A minibinder against riboflavin biosynthesis protein

The target is riboflavin biosynthesis protein, and the sequence shown may be only one of its domains.

Target sequence: MLIVDRLEPVPDRLRRAVISIGNFDGVHLGHVALLDRLIRMARRLDAPAVALTFDPHPIALLRPDQAPPPLTWTGRKVELMRRAGADEVVVFKTGPWLLGLTAREFFDRVIREQFQAVGIVEGPTFGFGRDRAGTVETLDDWCAEAGLHFEIAPPADRDGRIVSSTRIRHALLDGKADEAAALLGRPHRLRGTVVRGAGRGRAIGVPTANLGGIDTLIPADGVYAGVSFLDDGEGPIPSAVHIGPNATFGAEIRTVEVHLLDFEADLYGRGLELDVLARLRPTETFAGLEPLLAQMRIDVSRAREVIASAAAQGRPAD

Starting binder, 66 residues: MDYLDRPFSNERIREHRRQVQRDWEEVRRLVEEGPEGDPALLKLIENSTQDDDTLDELLWYLRNRQ

A model of the two together, with the target as the first chain:
Amino acid sequence: MLIVDRLEPVPDRLRRAVISIGNFDGVHLGHVALLDRLIRMARRLDAPAVALTFDPHPIALLRPDQAPPPLTWTGRKVELMRRAGADEVVVFKTGPWLLGLTAREFFDRVIREQFQAVGIVEGPTFGFGRDRAGTVETLDDWCAEAGLHFEIAPPADRDGRIVSSTRIRHALLDGKADEAAALLGRPHRLRGTVVRGAGRGRAIGVPTANLGGIDTLIPADGVYAGVSFLDDGEGPIPSAVHIGPNATFGAEIRTVEVHLLDFEADLYGRGLELDVLARLRPTETFAGLEPLLAQMRIDVSRAREVIASAAAQGRPAD
Amino acid sequence: MDYLDRPFSNERIREHRRQVQRDWEEVRRLVEEGPEGDPALLKLIENSTQDDDTLDELLWYLRNRQ
């Protein structure tokens, strides 16, 4: 991952590139389709395929605690784009050095001088430069004048509708993790550090992990089938996942409790990544411990079935 | 090709672009009805490089900051 925080030429291996600039949040099927076009143009022109993205979110510059959670953290976004075939991903550090540029300055200083780009691929609603002055029409004109190849990637469709981050966010917030996965091309992933929890999973004899420090969008409350990966590379580990309010911390504090099936290890302080496959049911309130335990046993059984079915279908865990 | 002098002139793409324009109108409305600091925030976002994801994140923020 290359981080750029000023208007300097990129390393020689990335110059004369075909580039695509975007947030790429989620690296969903629409982004993959755009990246396919980027890669094809790069191969035709015998040039590197370079994706450009941004971190942090612009809202964080004024309101650091209020930036919306992304669908993917930056490191995963970079890895997913490389797996999609980008030769490199450049992360622009969001700041005044960039946000002050006019559309013409962005084209001249970033696209032409910094990257010496030979081609550009963008979606039809791409905007750039101060006051949103730059458009795809602007790019088309300026690329023609400068001898740069320019291609507009049409949006991807799924089930007659455009694949978008909004559609994925709505699916996740409705608990439809399987629909979100269909739009992403992979399960939605959370990450965190294992902290002490309420001990619910211990009551049924299953190792539990409460995730702290989650930095991506948390799906709706419910019980989910999932697959876990530990920070030592261990995984996939079948899991049952409880997302919901925790009575100990009050209704506004949400918890993600992961029950690692058939797994024994000291999890405290470990990093854990979690693929969220499908919601099994909404959260429920129980009259006592025994009804809770009975339902948790059902949840584990259902999670095993969903996970086994996903593995038999060849659905990638990562 | 049904080109209206643009490289992306098919009707599906034009409708998508119109929807994005309507979404930006909604952003301005939410900022006008929102907290006093929102106009400065909108200006910061307008100066950033934008794709569909940028607009989606901004709409999500404005709808959920309350």
């Amino acid at each position: 991952m290359l981080i750029v925080d000023r208007l300097e030429p990129v390393p020689d291996r990335l110059r004369r590139a075909v580039i695509s600039i975007g947030n790429f949040d989620g690296v969903h099927l629409g982004h993959v389709a755009l990246l396919d076009r980027l890669i094809r143009m790069a191969r035709r022109l015998d040039a590197p395929a370079v994706a450009l993205t941004f971190d942090p979110h612009p809202i964080a510059l004024l309101r650091p605690d209020q930036a919306p959670p992304p669908l993917t953290w930056t490191g995963r976004k970079v890895e997913l784009m490389r797996r999609a075939g980008a030769d490199e991903v450049v992360v622009f550090k969001t700041g005044p050095w960039l946000l002050g540029l006019t559309a013409r300055e962005f084209f001249d200083r970033v696209i032409r001088e910094q990257f010496q780009a030979v081609g550009i691929v963008e979606g039809p609603t791409f905007g750039f430069g101060r006051d949103r002055a730059g458009t795809v029409e602007t790019l088309d004109d300026w690329c023609a004048e400068a001898g740069l190849h320019f291609e507009i990637a049409p949006p991807a469709d799924r089930d007659g509708r455009i694949v978008s981050s909004t559609r994925i966010r709505h699916a996740l917030l409705d608990g439809k993790a399987d629909e979100a996965a269909a739009l992403l091309g992979r399960p939605h992933r959370l990450r965190g550090t294992v902290v002490r929890g309420a001990g619910r999973g211990r009551a049924i004899g299953v190792p539990t992990a409460n995730l702290g420090g989650i930095d991506t969008l948390i799906p709706a409350d419910g019980v989910y089938a999932g697959v876990s990966f530990l920070d030592d590379g261990e995984g996939p580990i079948p899991s049952a996942v409880h997302i919901g309010p925790n009575a100990t911390f009050g209704a506004e504090i949400r918890t993600v409790e992961v029950h690692l099936l058939d797994f024994e290890a000291d999890l405290y302080g470990r990093g854990l990544e979690l693929d969220v496959l499908a919601r099994l049911r909404p959260t429920e309130t129980f009259a006592g411990l025994e009804p809770l335990l009975a339902q948790m046993r059902i949840d584990v059984s259902r999670a095993r079935e969903v996970i086994a079915s996903a593995a038999a279908q060849g659905r990638p865990a990562d | 090709m049904d080109y209206l002098d643009r490289p992306f002139s098919n009707e599906r793409i034009r409708e998508h672009r119109r929807q994005v324009q309507r979404d930006w109108e909604e952003v301005r409305r939410l900022v006008e009805e929102g907290p006093e600091g929102d106009p400065a925030l909108l200006k910061l976002i307008e100066n950033s490089t934008q794709d569909d994801d940028t607009l989606d994140e901004l709409l999500w923020y404005l709808r959920n900051r309350q």

Every structure and every binding outcome described here was computed, and none was measured.

The first step makes one substitution in the starting binder, proline 7 to valine, in the first helix. The new design is predicted to bind better than the start, so it becomes the incumbent. Pro7 has no steady contact with the target, whereas Val7 rests against the target's Ile152. Its neighbors on the binder also engage: the side chain of Tyr3 hydrogen-bonds to the backbone of Ile152, and Leu4 settles against the target's Glu137 and Asp140. Some contacts made by the binder's Glu46 and Thr49 disappear in exchange. A likely reason for the gain is that valine offers a nonpolar surface to a nonpolar isoleucine.

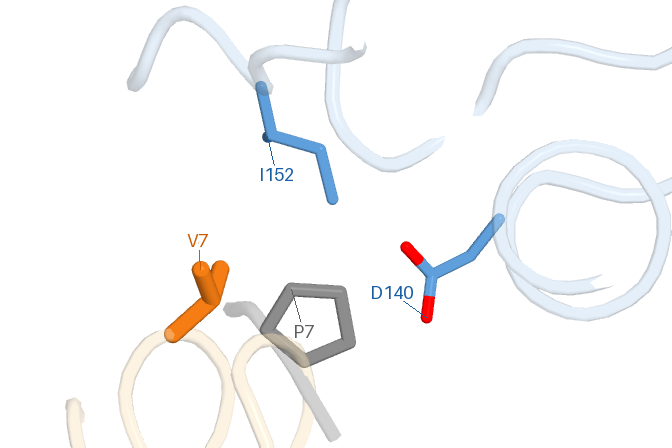
Proline 7 to valine, with the old side chain in gray, the new one in orange and the target's Asp140 and Ile152 in blue. The close-ups each come from a single predicted structure, whose polar contacts are dashed; the description keeps to bonds found in a majority of the models.

The second step takes glutamate 36 to aspartate, in the loop before the binder's third helix. The variant is expected to bind about as well as the incumbent, which stays in place. Glu36 only grazes the target's Arg63, and Asp36 does the same. The two side chains carry the same charge and differ by a single carbon, which probably explains why so little changes. Small shifts at the binder's Glu46, Thr49 and Gln50 accompany the substitution without altering the overall prediction.

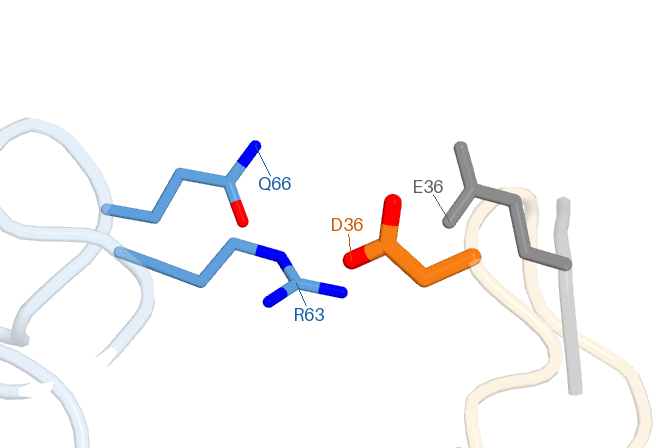
Glutamate 36 to aspartate, with the old binder laid onto the new pose and the target's Arg63 and Gln66 drawn.

Two substitutions come together in the third step: leucine 4 to arginine in the first helix, and tyrosine 61 to serine in the fourth. The pair is predicted to bind far worse, and the incumbent is kept. Leu4 had been lying against the target's Glu137 and Asp140; Arg4 instead forms a salt bridge with the target's Asp141. Tyr61 had covered Ile59, Gln66 and Pro68 of the target and hydrogen-bonded to Gln66. Ser61 keeps contact with Pro68 and hydrogen-bonds to the backbone of Gln66, but no longer reaches Ile59. Serine is much smaller than tyrosine and has no aromatic ring, so lost contact area may be part of the cause. The step cannot say how much of the drop belongs to either position.

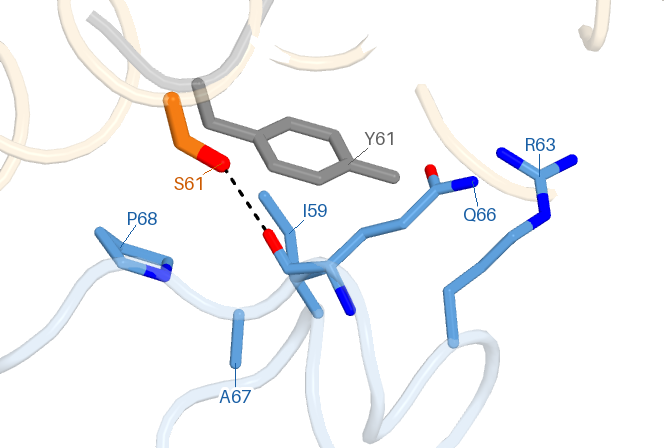
Tyrosine 61 to serine, near the target's Ile59, Arg63, Gln66, Ala67 and Pro68.

The fourth step pairs phenylalanine 8 to serine, in the first helix, with glutamate 46 to arginine, in the third. This variant too is expected to be a far weaker binder than the incumbent, and it is set aside. Phe8 touches Pro124, Val136, Glu137 and Ile152 of the target lightly, while Ser8 has no steady contact at all. Glu46 sits close to the target's Asp131, a pairing of like charges that arginine might seem to relieve. Yet Arg46 shows no salt bridge to Asp131, only a backbone-to-backbone hydrogen bond with the target's Arg132, and the binder's Lys43 loses its own salt bridge to Asp131. One possible reason is that a positive side chain is poorly placed beside Arg132 and Lys43, but the loss of Phe8 could matter as much.

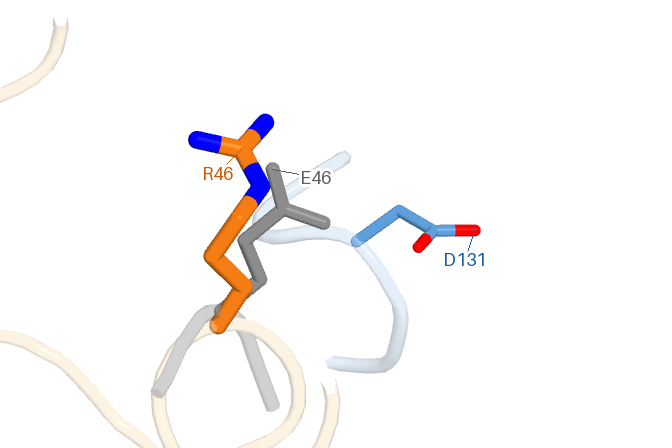
Glutamate 46 to arginine, beside the target's Asp131.

Next, glutamine 21 to glutamate, in the second helix, is combined with glutamate 57 to asparagine, in the fourth. The double variant is predicted to bind better and replaces the incumbent. Gln21 had no steady contact, and Glu21 forms a salt bridge with the target's Arg132. Glu57 had a salt bridge to the target's Arg169 and a hydrogen bond to His57, but also lay close to the like-charged Asp25. Asn57 gives up the salt bridge, keeps a hydrogen bond to Arg169, and rests against the target's His57 and Pro68. The new attraction at position 21 and the relieved repulsion at position 57 are both plausible reasons, and this step does not separate them.

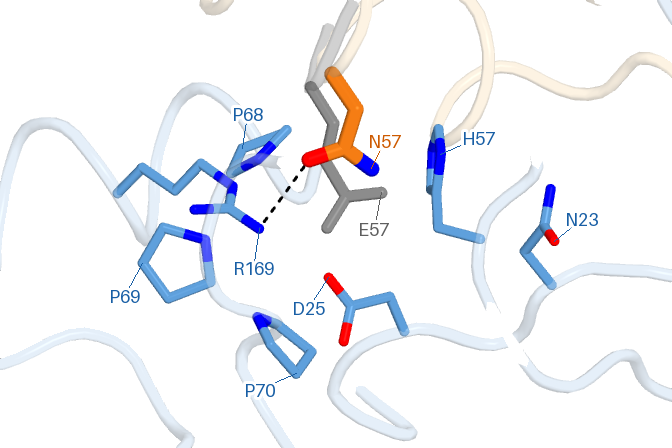
Glutamate 57 to asparagine, near the target's Asn23, Asp25, His57, Pro68, Pro69, Pro70 and Arg169.

The sixth step changes phenylalanine 8 to leucine and asparagine 57 back to glutamate. It scores below the incumbent, which remains unchanged. Leu8 makes somewhat firmer contact with the target's Val136 and Glu137 than Phe8 did. Glu57 regains its salt bridge to Arg169 and its hydrogen bond to His57, but is again close to Asp25. That renewed repulsion is a reasonable suspect, though the change at position 8 travels with it and may share the blame.

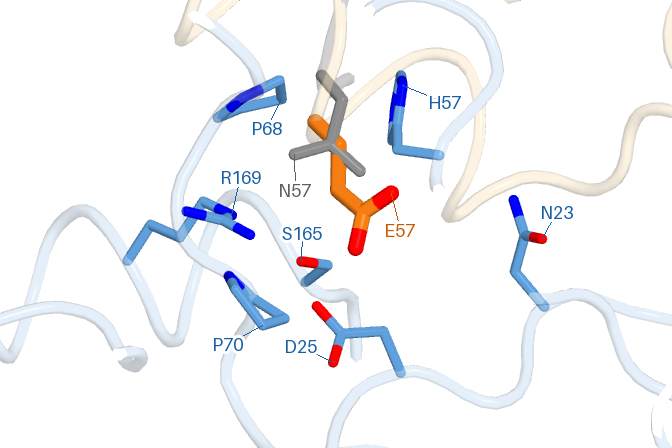
Asparagine 57 to glutamate, near the target's Asn23, Asp25, His57, Pro68, Pro70, Ser165 and Arg169.

In the seventh step, leucine 4 to aspartate stands alone. The variant is predicted to bind worse, and the incumbent holds. Leu4 rests against the target's Glu137 and Asp140; Asp4 has no steady contact. The binder's Tyr3 shifts toward those same two acids, and both Tyr3 and Val7 let go of Ile152. An acidic side chain is likely to be unwelcome next to two target acids, and it also lacks leucine's nonpolar bulk.

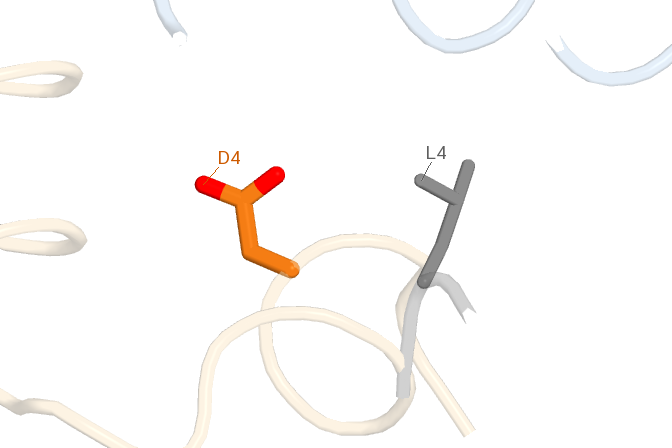
Leucine 4 to aspartate, with the old binder laid onto the new pose and no target residue close enough to be drawn.

Tryptophan 60 to aspartate, in the fourth helix, is the eighth step. Despite the drastic change of side chain, the prediction is about level with the incumbent, which is retained. Trp60 lies against the target's Pro68, and Asp60 touches nothing steadily. Contacts from the binder's Ile45 to Ile59 and from Asp56 to Ser165 also vanish. The contacts alone would suggest a loss, so they do not explain the result; the tryptophan may simply contribute little here.

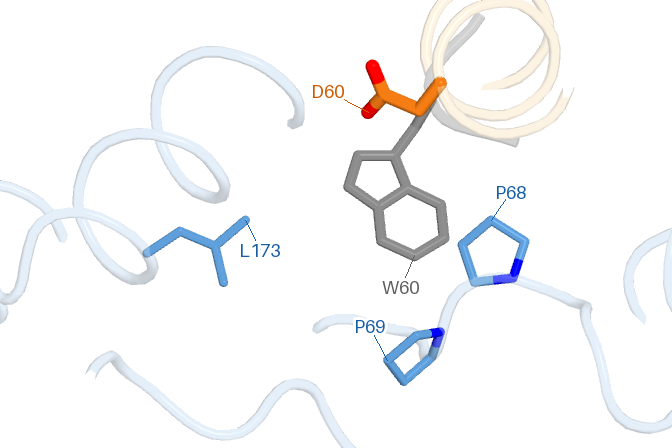
Tryptophan 60 to aspartate, near the target's Pro68, Pro69 and Leu173.

The ninth step joins valine 20 to isoleucine, in the second helix, with aspartate 38 to glutamate, in the third. No meaningful difference from the incumbent is predicted, and neither substitution is carried forward. Ile20 rests against the target's Thr125 just as Val20 did. Asp38 only brushes the target's Arg63, whereas Glu38 forms a salt bridge with it. Both substitutions preserve the chemical character of the side chain, which fits the small effect, although two opposing effects could also cancel.

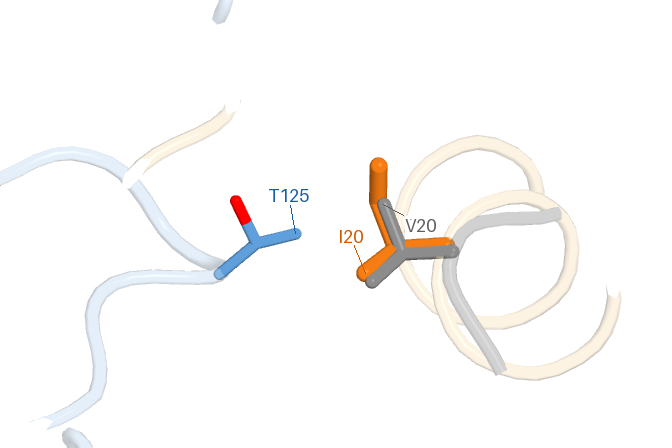
Valine 20 to isoleucine, against the target's Thr125.

Leucine 58 to alanine, in the fourth helix, follows. The variant is expected to match the incumbent closely, so the incumbent stays. Leu58 makes only slight contact with the target's Ile59, and so does Ala58. With so little contact to lose, trimming the side chain probably costs little.

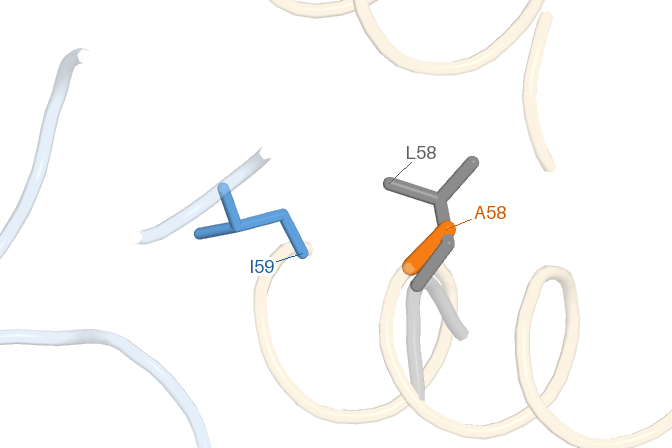
Leucine 58 to alanine, beside the target's Ile59.

The eleventh step is tyrosine 3 to histidine, in the first helix. It is predicted to be a weaker binder, and the incumbent is kept. The side chain of Tyr3 hydrogen-bonds to the backbone of the target's Ile152 and also lies against that residue. His3 turns to Asp140 instead, with a hydrogen bond and close contact. Leu4 and Phe8 of the binder move onto Ile152, apparently without making up the difference. Histidine's smaller, more polar ring is probably a poorer partner for isoleucine.

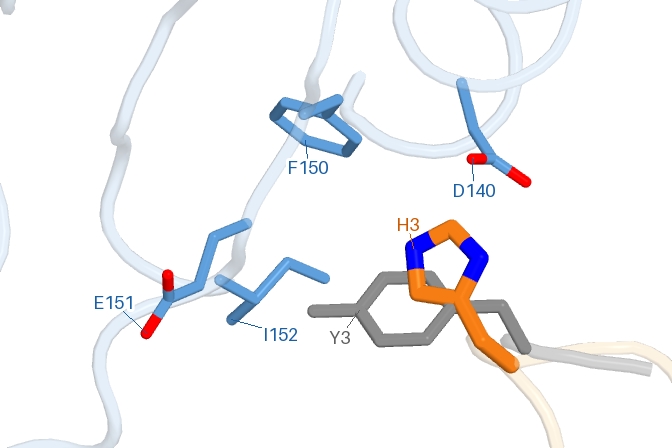
Tyrosine 3 to histidine, near the target's Asp140, Phe150, Glu151 and Ile152.

Position 3 changes again in the twelfth step, tyrosine 3 to lysine, now together with serine 48 to isoleucine in the loop after the third helix. The pair scores below the incumbent and is not adopted. Lys3 gains a salt bridge to the target's Asp140 and touches Phe150, but Tyr3's contacts with Ile152 are gone. Ile48 stays against the target's Pro58, as Ser48 did. Elsewhere, the binder's Arg17 loses its hold on Pro124. Lysine has no aromatic ring to set against Ile152, which may explain part of the drop, though the change at position 48 cannot be excluded.

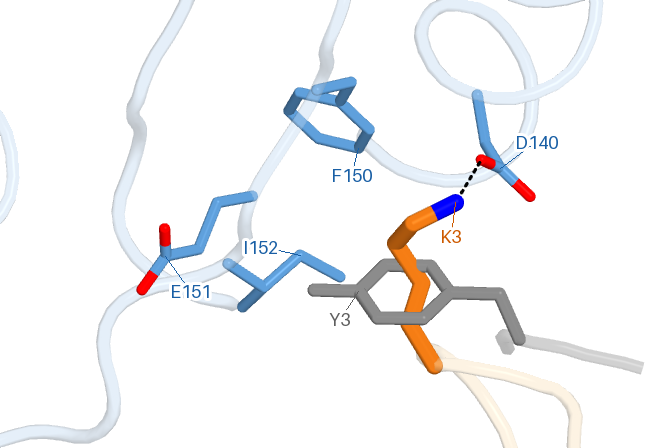
Tyrosine 3 to lysine, near the target's Asp140, Phe150, Glu151 and Ile152.

The thirteenth step takes aspartate 51 to glutamine, in the loop leading to the fourth helix. The variant is predicted to bind worse than the incumbent, which stands. Asp51 hydrogen-bonds through its side chain to both the backbone and the side chain of the target's Asn23. Gln51 makes neither bond and rests against Gly22 instead. Glutamine is longer and uncharged, so it probably cannot replace the compact acid at this spot.

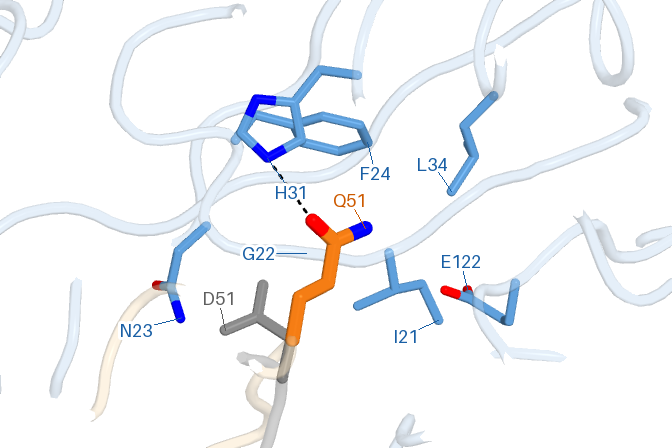
Aspartate 51 to glutamine, near the target's Ile21, Gly22, Asn23, Phe24, His31, Leu34 and Glu122.

In the fourteenth step, glutamate 46 to alanine is made alone. The result is a weaker predicted binder, and the incumbent is unchanged. The backbone hydrogen bonds from position 46 to the target's Asp131 and Arg132 survive, but the side-chain contact with Arg132 is lost. Losing an acidic side chain beside an arginine is the likeliest reason, even with Asp131 close by. Contacts made by the binder's Tyr3, Gly37 and Leu41 weaken too.

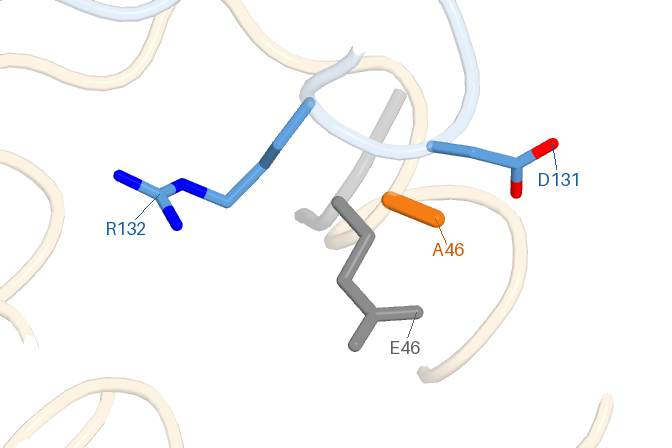
Glutamate 46 to alanine, beside the target's Asp131 and Arg132.

The best design overall is therefore the one from the fifth step, which carries valine 7, glutamate 21 and asparagine 57. It is predicted to bind far better than the starting binder.

Best design: MDYLDRVFSNERIREHRRQVERDWEEVRRLVEEGPEGDPALLKLIENSTQDDDTLDNLLWYLRNRQ

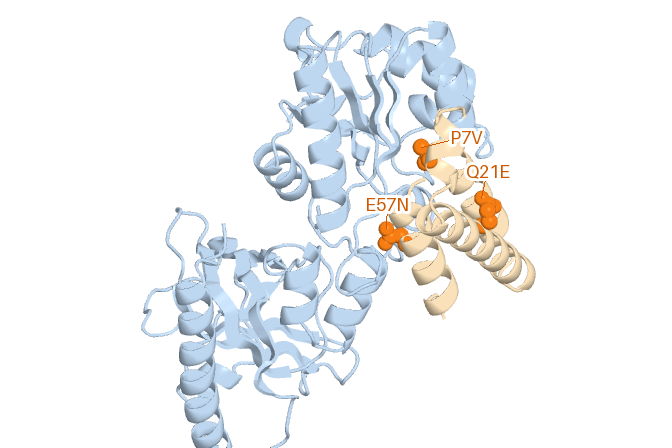
The whole complex, with the target in pale blue, the binder in pale orange and the side chains that differ from the start as orange spheres.

Taken together, the predictions favor a nonpolar first helix against this target. Position 7 does better with valine than with proline, position 4 favors leucine over aspartate, and position 3 favors tyrosine, which combines a ring with a hydrogen bond to the backbone of Ile152. New polar contacts with Asp140 do not make up for losing that tyrosine. Phenylalanine is the safer choice at position 8, but both alternatives were tested alongside other substitutions.

Acids are favored where they face the target's Arg132 or Asn23: glutamate at 46, compact aspartate at 51 and, less certainly, glutamate at 21. Asparagine at 57 appears to suit the space between Asp25 and Arg169 better than glutamate, again only from paired substitutions. Tyrosine at 61 is worth keeping, with the same caution. Positions 36, 58 and 60 tolerate the substitutions tried, and so do 20 and 38 when changed together.

Other contacts in the best design were never tested by substitution. They include Arg12 with the target's Asp157, Arg17 with Glu137, Lys43 with Asp131, and Leu44 among Leu61, Leu62 and Leu99; keeping them is prudent. What the predictions advise against is an acid at position 4, losing the acid at 46 or 51, and counting on a new salt bridge to repay lost nonpolar contact.